The target is a type II toxin-antitoxin system RelE/ParE family toxin from Chromatiaceae.

Target sequence, possibly a single domain: MRVHWHPSARDEADLAAAFYQRQREGLGRRFLDSLDDAVARASARPGIYPTLAPGIRKCRLKTFPYALVFRGEREIQILAVMHARRTPDYWRNRA

Starting nanobody, numbered sequentially along the chain: QVQLQESGGGLVQPGGSLRLSCAASGTDFWISRLGWYRQAPGKERELVASIRSKVSINYAESVEGRFTISRDNVKNTLYLQMNSLKPEDTAMYYCRDERTKSWGQGTQVTVSS

Predicted starting complex, target first:
């Protein structure tokens, strides 16, 4: 399964990892591990995840208040690394 | 405060392979998004590949399928495996730490008969 990243989603992941690392040594690493796990899950079985909009789905990270917003089936595109408290459609112009 | 040192460039025939390395010194290497860029004579510096983790990798279209970026966070080293090299790949190759915006000095890759 090929995974592509919207540049803004890449930036969001970078910022979140940096944020957690500033809070506690090792926490940025845990965030990145949780992110990698979520990407693997979304890639393996994209169709099981709930829909946010036509063709667009959400996969929550374990232990962190973030979700992957993504589209696709054979090749997935990650549109956002979305914090749970964000307005749920702010990424709409990326689709 | 990250210092970057590229190595592994050289002269190679078309179809050949090279492996570039970028050794990093400084703190928090593992959190940085890292990239390889290249600049051919008379052209602008362009992104070749970037990596955060094994699941967050991006390649320029012109190199996808031929080049492989990887990183070793224990050795603080970024790699670029370049296979099926073409004359169009001839350039100075630079590594970059996107978090600190630091550049290496570059290593020359020349693909010629």
């Amino acid at each position: 399964m090929r995974v592509h990243w919207h540049p803004s989603a890449r930036d969001e992941a970078d910022l979140a990892a940096a944020f957690y690392q500033r809070q506690r040594e090792g926490l940025g690493r845990r965030f990145l591990d949780s992110l990698d796990d979520a990407v693997a899950r979304a890639s393996a079985r994209p169709g099981i995840y709930p829909t946010l909009a036509p063709g667009i789905r959400k996969c929550r990270l374990k232990t962190f208040p973030y979700a992957l917003v993504f589209r696709g089936e054979r090749e997935i595109q990650i549109l956002a690394v979305m914090h749970a408290r964000r307005t749920p459609d702010y990424w709409r112009n990326r689709a | 405060q990250v210092q970057l040192q590229e190595s592994g460039g050289g002269l190679v025939q078309p179809g050949g392979s090279l492996r570039l390395s970028c050794a990093a010194s400084g703190t928090d290497f593992w959190i940085s998004r890292l990239g390889w860029y290249r600049q051919a004579p008379g052209k602008e510096r362009e992104l070749v590949a970037s990596i955060r983790s094994k699941v967050s990798i991006n390649y320029a279209e012109s190199v996808e399928g031929r080049f492989t970026i990887s990183r070793d966070n224990v050795k603080n080293t970024l790699y670029l495996q370049m296979n099926s090299l073409k004359p169009e790949d001839t350039a100075m190759y630079y590594c970059r730490d996107e978090r600190t915006k630091s550049w290496g000095q570059g290593t020359q890759v020349t693909v010629s008969s």

Every structure and outcome here is a computed prediction, untested by experiment.

## Step 1: W30I/R33H/S53K/N58D

Note on W30I/R33H/S53K/N58D: predicted binding falls sharply. In the starting design, CDR1's Trp30 lies against the target's Gln21, Gly28, Arg29 and Leu32, while Arg33 forms salt bridges with the target's Asp11 and Asp14. Isoleucine offers less surface and histidine is mostly uncharged, which may both matter, but the variant cannot be placed reliably.

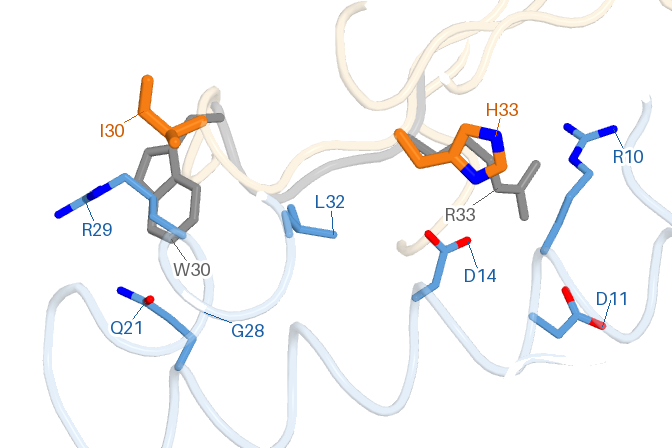
R33H and W30I near Asp11, Asp14 and Leu32, with old side chains gray, new ones orange and target residues blue. Dashes in these pictures mark polar contacts in a single prediction; the description keeps to bonds found in a majority of the models.

## Step 2: S53L/K54Q/R99D

The binder bearing S53L/K54Q/R99D is predicted to engage the target less tightly than the starting design. Leucine cannot keep the hydrogen bond from CDR2's Ser53 to the target's Asp36, while the binder's Lys54 and Arg99 have no stable contacts to lose. The new pose is too uncertain to reveal a cause.

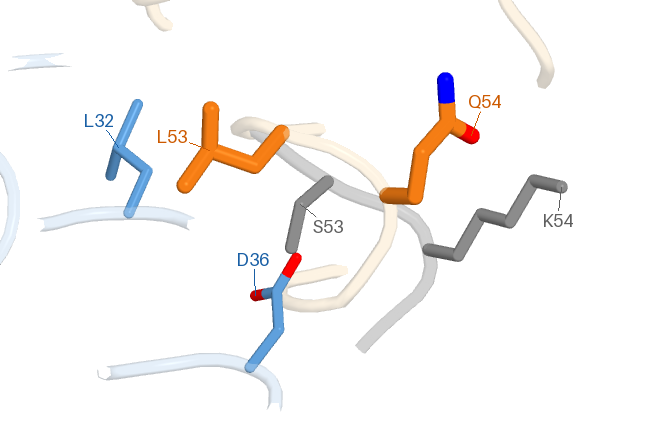
S53L and K54Q, overlaid on the earlier pose, near the target's Leu32 and Asp36.

## Step 3: D28L/I31Y/R33T/R52F

If I had to sum up the prediction for D28L/I31Y/R33T/R52F, it'd be much worse. The binder's Arg33 and Arg52 both pair with the target's Asp14, and neither threonine nor phenylalanine can form a salt bridge. That may contribute, though no trustworthy pose emerges to confirm it.

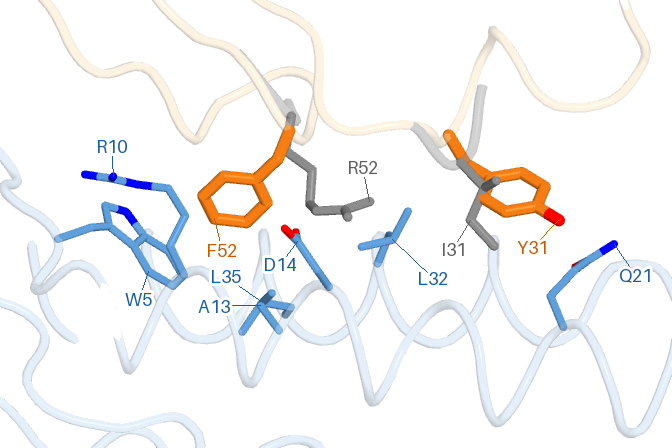
I31Y and R52F, overlaid on the earlier pose, near the target's Trp5, Asp14 and Gln21.

## Step 4: W30Y/I31F/V55G/E98N

Versus the starting design, the W30Y/I31F/V55G/E98N variant is predicted to be a far weaker binder. Its placement is unclear, but the replacements reshape CDR1 where it meets the target's Ala17, Gln21 and Leu32. Glycine also removes the side chain that CDR2's Val55 rests against the target's Asp36 and Val39.

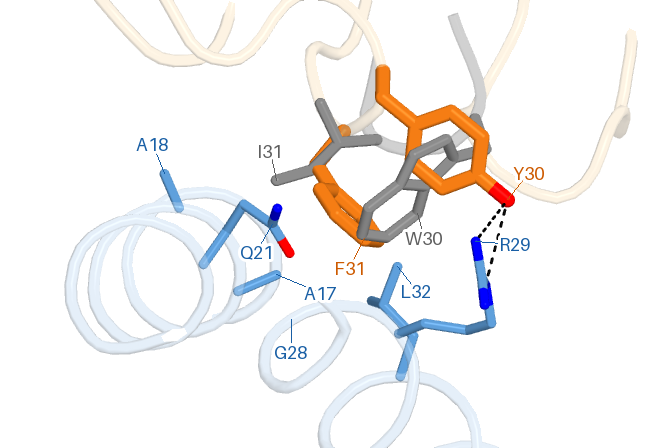
I31F and W30Y near the target's Ala17, Gln21 and Leu32.

## Step 5: I31L/R52F/S56A/N58S

Note on I31L/R52F/S56A/N58S: predicted binding goes down. The binder again gives up Arg52's salt bridge and trims Ser56, which touches the target's Trp5. Without a dependable pose, these effects cannot be separated, and the starting design remains the best so far.

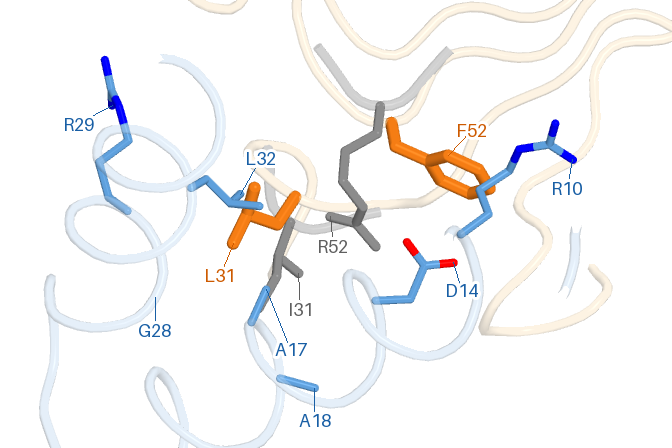
R52F and I31L, overlaid on the earlier pose, near the target's Asp14, Ala17 and Leu32.

## Step 6: I31M/R33E/K54Q

The binder bearing I31M/R33E/K54Q is predicted to engage the target more tightly than the starting design, and all three replacements carry forward.

Reversing the charge at binder position 33 swaps partners: arginine paired with the target's Asp11 and Asp14, whereas glutamate pairs with its Arg10. The old arginine also sat against Arg10, so the swap plausibly turns repulsion into attraction. The binder's flexible Met31 touches the target's Ala17 and Ala18, where isoleucine touched Ala17 and Gln21. Gln54 makes no lasting contact.

Elsewhere, the binder's Asn58 gains hydrogen bonds to the target's Val3 backbone and His4, and Arg52 trades the target's Leu32 for Trp5. The credit belongs to the combination.

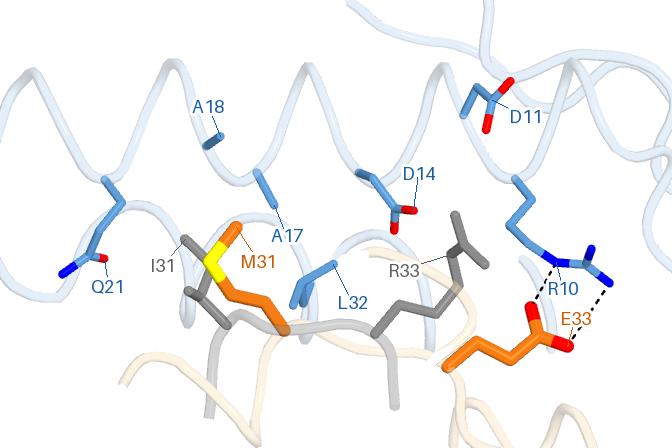
I31M and R33E near the target's Arg10, Asp14, Ala17 and Ala18.

## Step 7: R52G/V55G/S56N/N58D

Summed up, the forecast for R52G/V55G/S56N/N58D is much worse than for the best design so far. The glycines strip CDR2 of side chains that meet the target's Trp5, Asp14 and Val39, and probably loosen the loop. Ser56 and Asn58, which hydrogen-bond to the target's Trp5 and Val3, change too. No clear pose results.

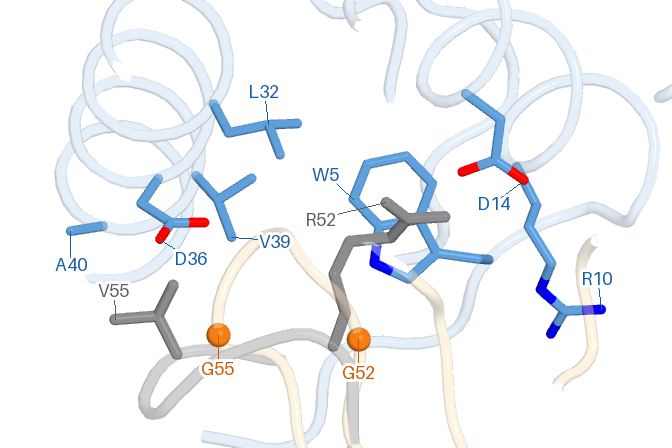
R52G and V55G, overlaid on the earlier pose, near the target's Trp5, Asp14 and Val39.

## Step 8: S53N/I57M/R99K/K101R

Versus the best design so far, S53N/I57M/R99K/K101R probably binds far more weakly. The chemistry is conservative: asparagine could still hydrogen-bond to the target's Asp36, and CDR3 stays positive near the target's Asp11 and Asp14. The old contacts don't explain the drop, and the new ones are unresolved.

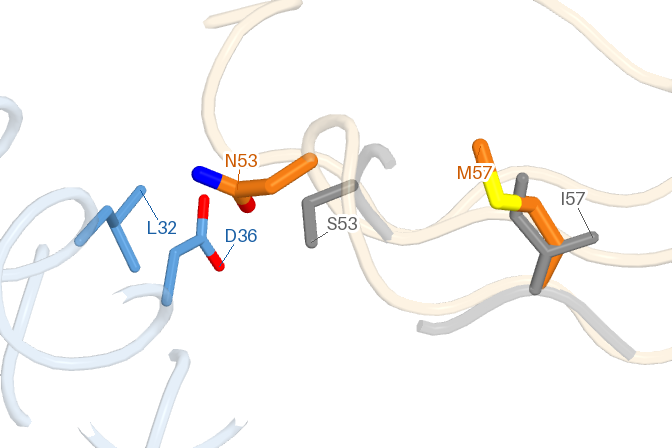
S53N and I57M, overlaid on the earlier pose, near the target's Leu32 and Asp36.

## Step 9: E33D/S53R/S56A

Note on E33D/S53R/S56A: predicted binding drops steeply. Aspartate has less reach than the binder's Glu33 toward the target's Arg10, and alanine lacks a hydroxyl to offer the target's Trp5. Arginine could in principle pair with the target's Asp36, but the uncertain pose gives no evidence of that.

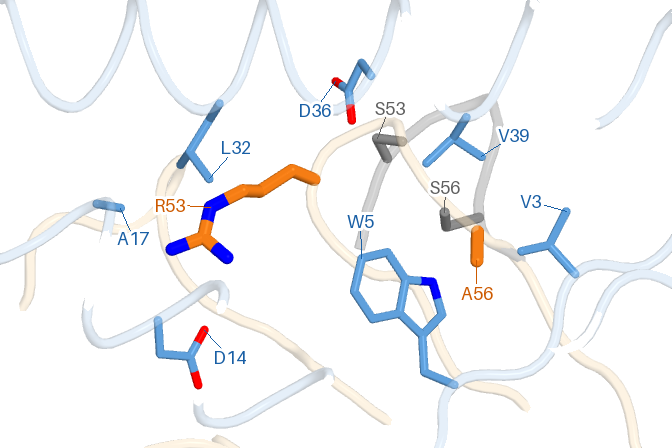
S53R and S56A, overlaid on the earlier pose, near the target's Trp5 and Asp36.

## Step 10: M31L/R52F/Q54K

The binder bearing M31L/R52F/Q54K is expected to hold the target much less tightly than the best design so far. Phenylalanine cannot keep Arg52's salt bridge to the target's Asp14, and branched leucine may fit the target's Ala17 and Ala18 less easily than methionine. With the placement unresolved, both are guesses.

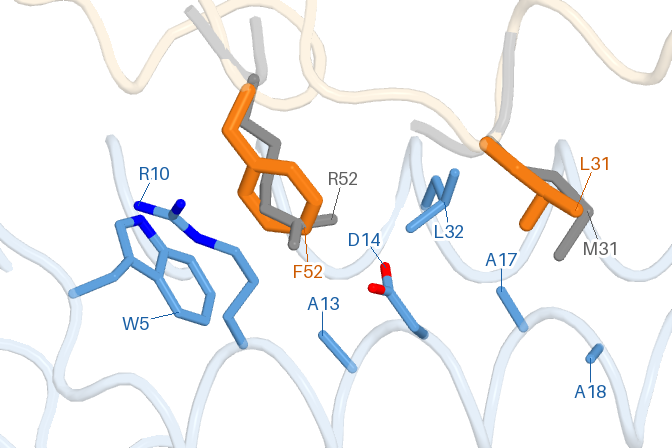
R52F and M31L near the target's Trp5, Asp14, Ala17 and Ala18.

## Step 11: R52Y/S56G/Y59F

In brief, R52Y/S56G/Y59F is predicted to be much worse. Tyrosine removes both the binder's salt bridge to the target's Asp14 and a positive charge near its Arg10, while glycine drops Ser56's hydroxyl beside the target's Trp5. The binder's Tyr59 bonds to the target's Arg2 through its backbone, which phenylalanine retains. No reliable pose singles out a cause.

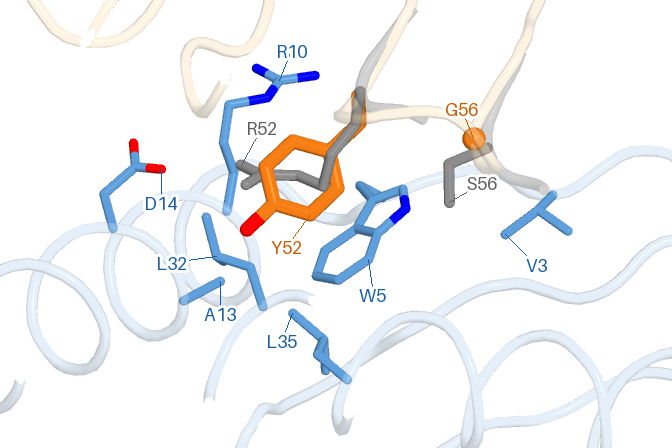
R52Y and S56G, overlaid on the earlier pose, near the target's Trp5, Arg10 and Asp14.

## Step 12: S53I/S56A/E98Q/K101R

Against the best design so far, S53I/S56A/E98Q/K101R is probably a much weaker binder. CDR3's Glu98 and Lys101 only graze the target, so the likelier cost is losing the serines that hydrogen-bond to its Asp36 and Trp5. The variant's position remains in doubt.

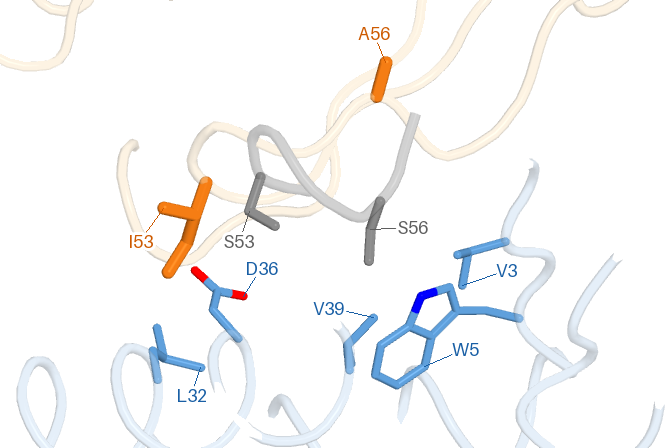
S53I and S56A, overlaid on the earlier pose, near the target's Trp5 and Asp36.

## Step 13: W30R/N58F/Y59D

Note on W30R/N58F/Y59D: computed binding falls a long way. Arginine replaces the binder's broad Trp30 ring with a positive charge beside the target's Arg29, and phenylalanine cannot make Asn58's side-chain hydrogen bonds. Either could hurt, though the model settles on no pose.

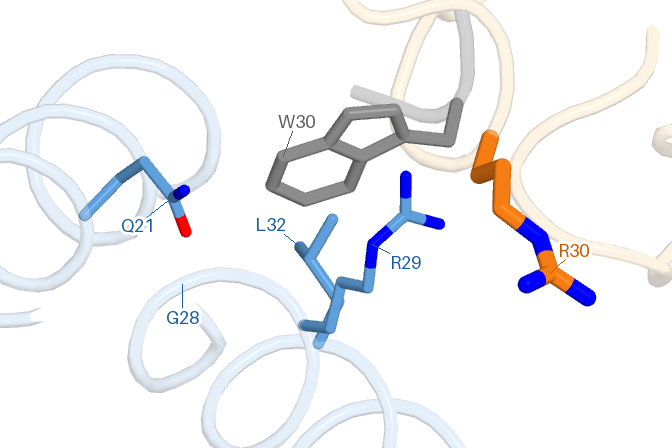
W30R, overlaid on the earlier pose, near the target's Gln21, Gly28, Arg29 and Leu32.

## Step 14: W30N/R52L/N58Y

The binder bearing W30N/R52L/N58Y is predicted to grip far less tightly than the best design so far. Small, polar asparagine seems a poor cover for the target's Gly28 and Leu32, and the binder's polar links from Arg52 and Asn58 are disturbed as well. The new contacts cannot be read reliably.

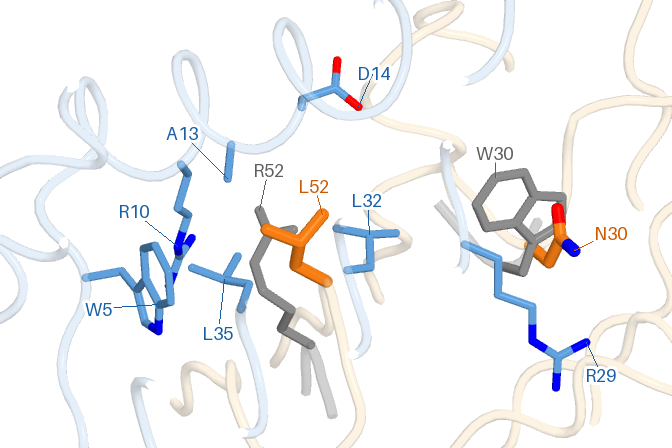
R52L and W30N near the target's Trp5, Asp14, Arg29 and Leu32.

## Step 15: R52Y/S53L/R99D/T100S

If I had to sum up the prediction for R52Y/S53L/R99D/T100S, it'd be much better. All four replacements carry forward.

The binder's Tyr52 gives up arginine's salt bridge to the target's Asp14, but lies against the target's Trp5 and Arg10 and hydrogen-bonds to Arg10, previously a like-charged neighbor. Leu53 trades serine's hydrogen bond for nonpolar contact with the target's Leu32, Leu35 and Asp36. That aspartate now bonds to the backbone of the binder's Gln54 and Val55, and Val55 also reaches the target's Ala40.

In CDR3, Asp99 forms a salt bridge with the target's Arg10, at the price of sitting near its negative Asp14. Ser100 stays out of steady contact, and the binder's Asn58 loses its bond to the target's His4.

R52Y appeared in step 11, and S53L and R99D in step 2, both predicted losses. Their value seems to depend on the surrounding sequence.

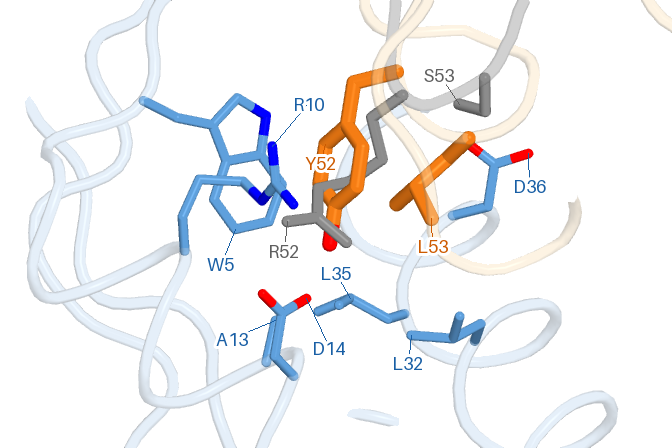
R52Y and S53L near the target's Trp5, Arg10, Leu32, Leu35 and Asp36.

## Step 16: L53F/V55L/S56F/D99N

Versus the best design so far, L53F/V55L/S56F/D99N is probably the weaker binder by a wide margin. Larger CDR2 side chains may crowd the surface around the target's Trp5, Leu35 and Val39, and asparagine lacks the charge that pairs Asp99 with the target's Arg10. No firm pose confirms either idea.

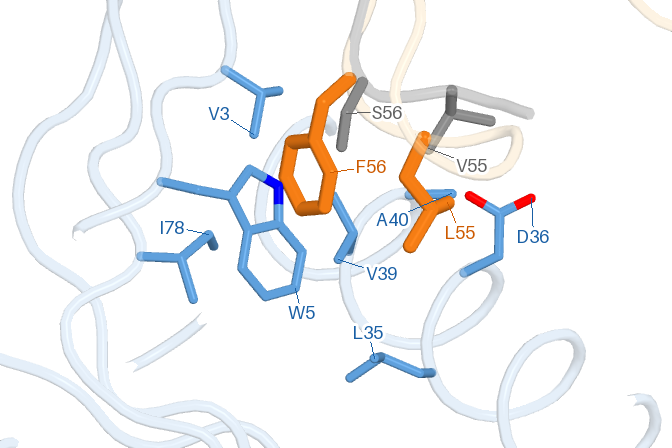
S56F and V55L, overlaid on the earlier pose, near the target's Val3, Trp5 and Val39.

## Step 17: V55R/I57V/N58L/D99Y

Note on V55R/I57V/N58L/D99Y: predicted binding goes down sharply. The binder's Arg55 gains a salt bridge to the target's Asp36, but loses valine's backbone bond there and its contact with the target's Val39. Leu58 drops the bond to the target's Val3, Val57 makes no steady contact, and Tyr99 touches the target's Asp14 instead of pairing with Arg10. New hydrogen bonds from the binder's Ser32 and Tyr52 to Asp14 apparently cannot compensate.

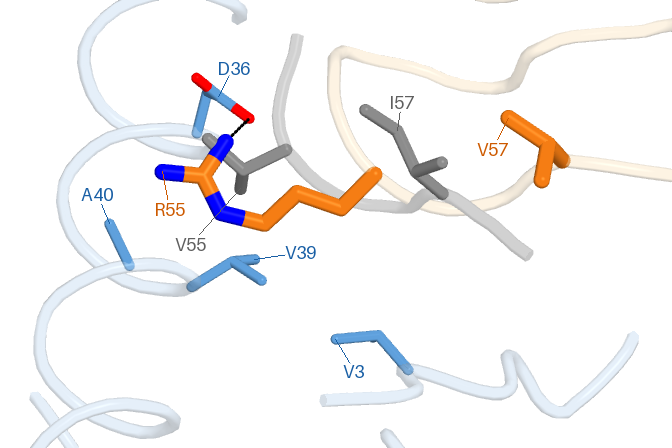
V55R and I57V near the target's Val3, Asp36, Val39 and Ala40.

## What the target wants

The best design overall comes from step 15 and carries I31M/R33E/R52Y/S53L/K54Q/R99D/T100S. It is predicted to bind far better than the start, with moderate confidence in its interface.

Final sequence: QVQLQESGGGLVQPGGSLRLSCAASGTDFWMSELGWYRQAPGKERELVASIYLQVSINYAESVEGRFTISRDNVKNTLYLQMNSLKPEDTAMYYCRDEDSKSWGQGTQVTVSS

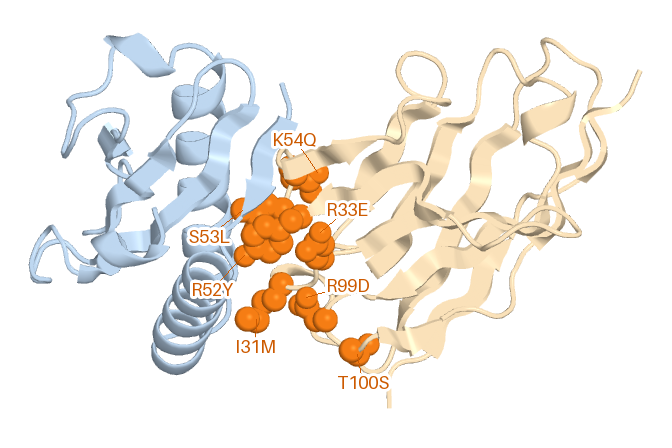
The final complex, with the target pale blue, the binder pale orange and side chains that differ from the start as orange spheres.

The predictions favor surrounding the target's Arg10 with acidic side chains at binder positions 33 and 99, plus a tyrosine at 52 that offers Arg10 a hydrogen bond and the target's Trp5 a ring. Along the target's helices they favor nonpolar cover: Trp30 and Met31 around Leu32, Leu53 against Leu32 and Leu35, and Val55 against Val39 and Ala40, with CDR2's backbone satisfying Asp36.

At the target's N-terminal strand, they favor small polar residues, with Ser56 bonding to Trp5 and Asn58 to the Val3 backbone. The binder's Tyr59 backbone and framework Glu64 hold the target's Arg2.

They disfavor combinations that replace the binder's Trp30, Val55, Ser56 or Asn58, or put phenylalanine at 52. Because replacements always came in groups, these are patterns rather than verdicts on single residues.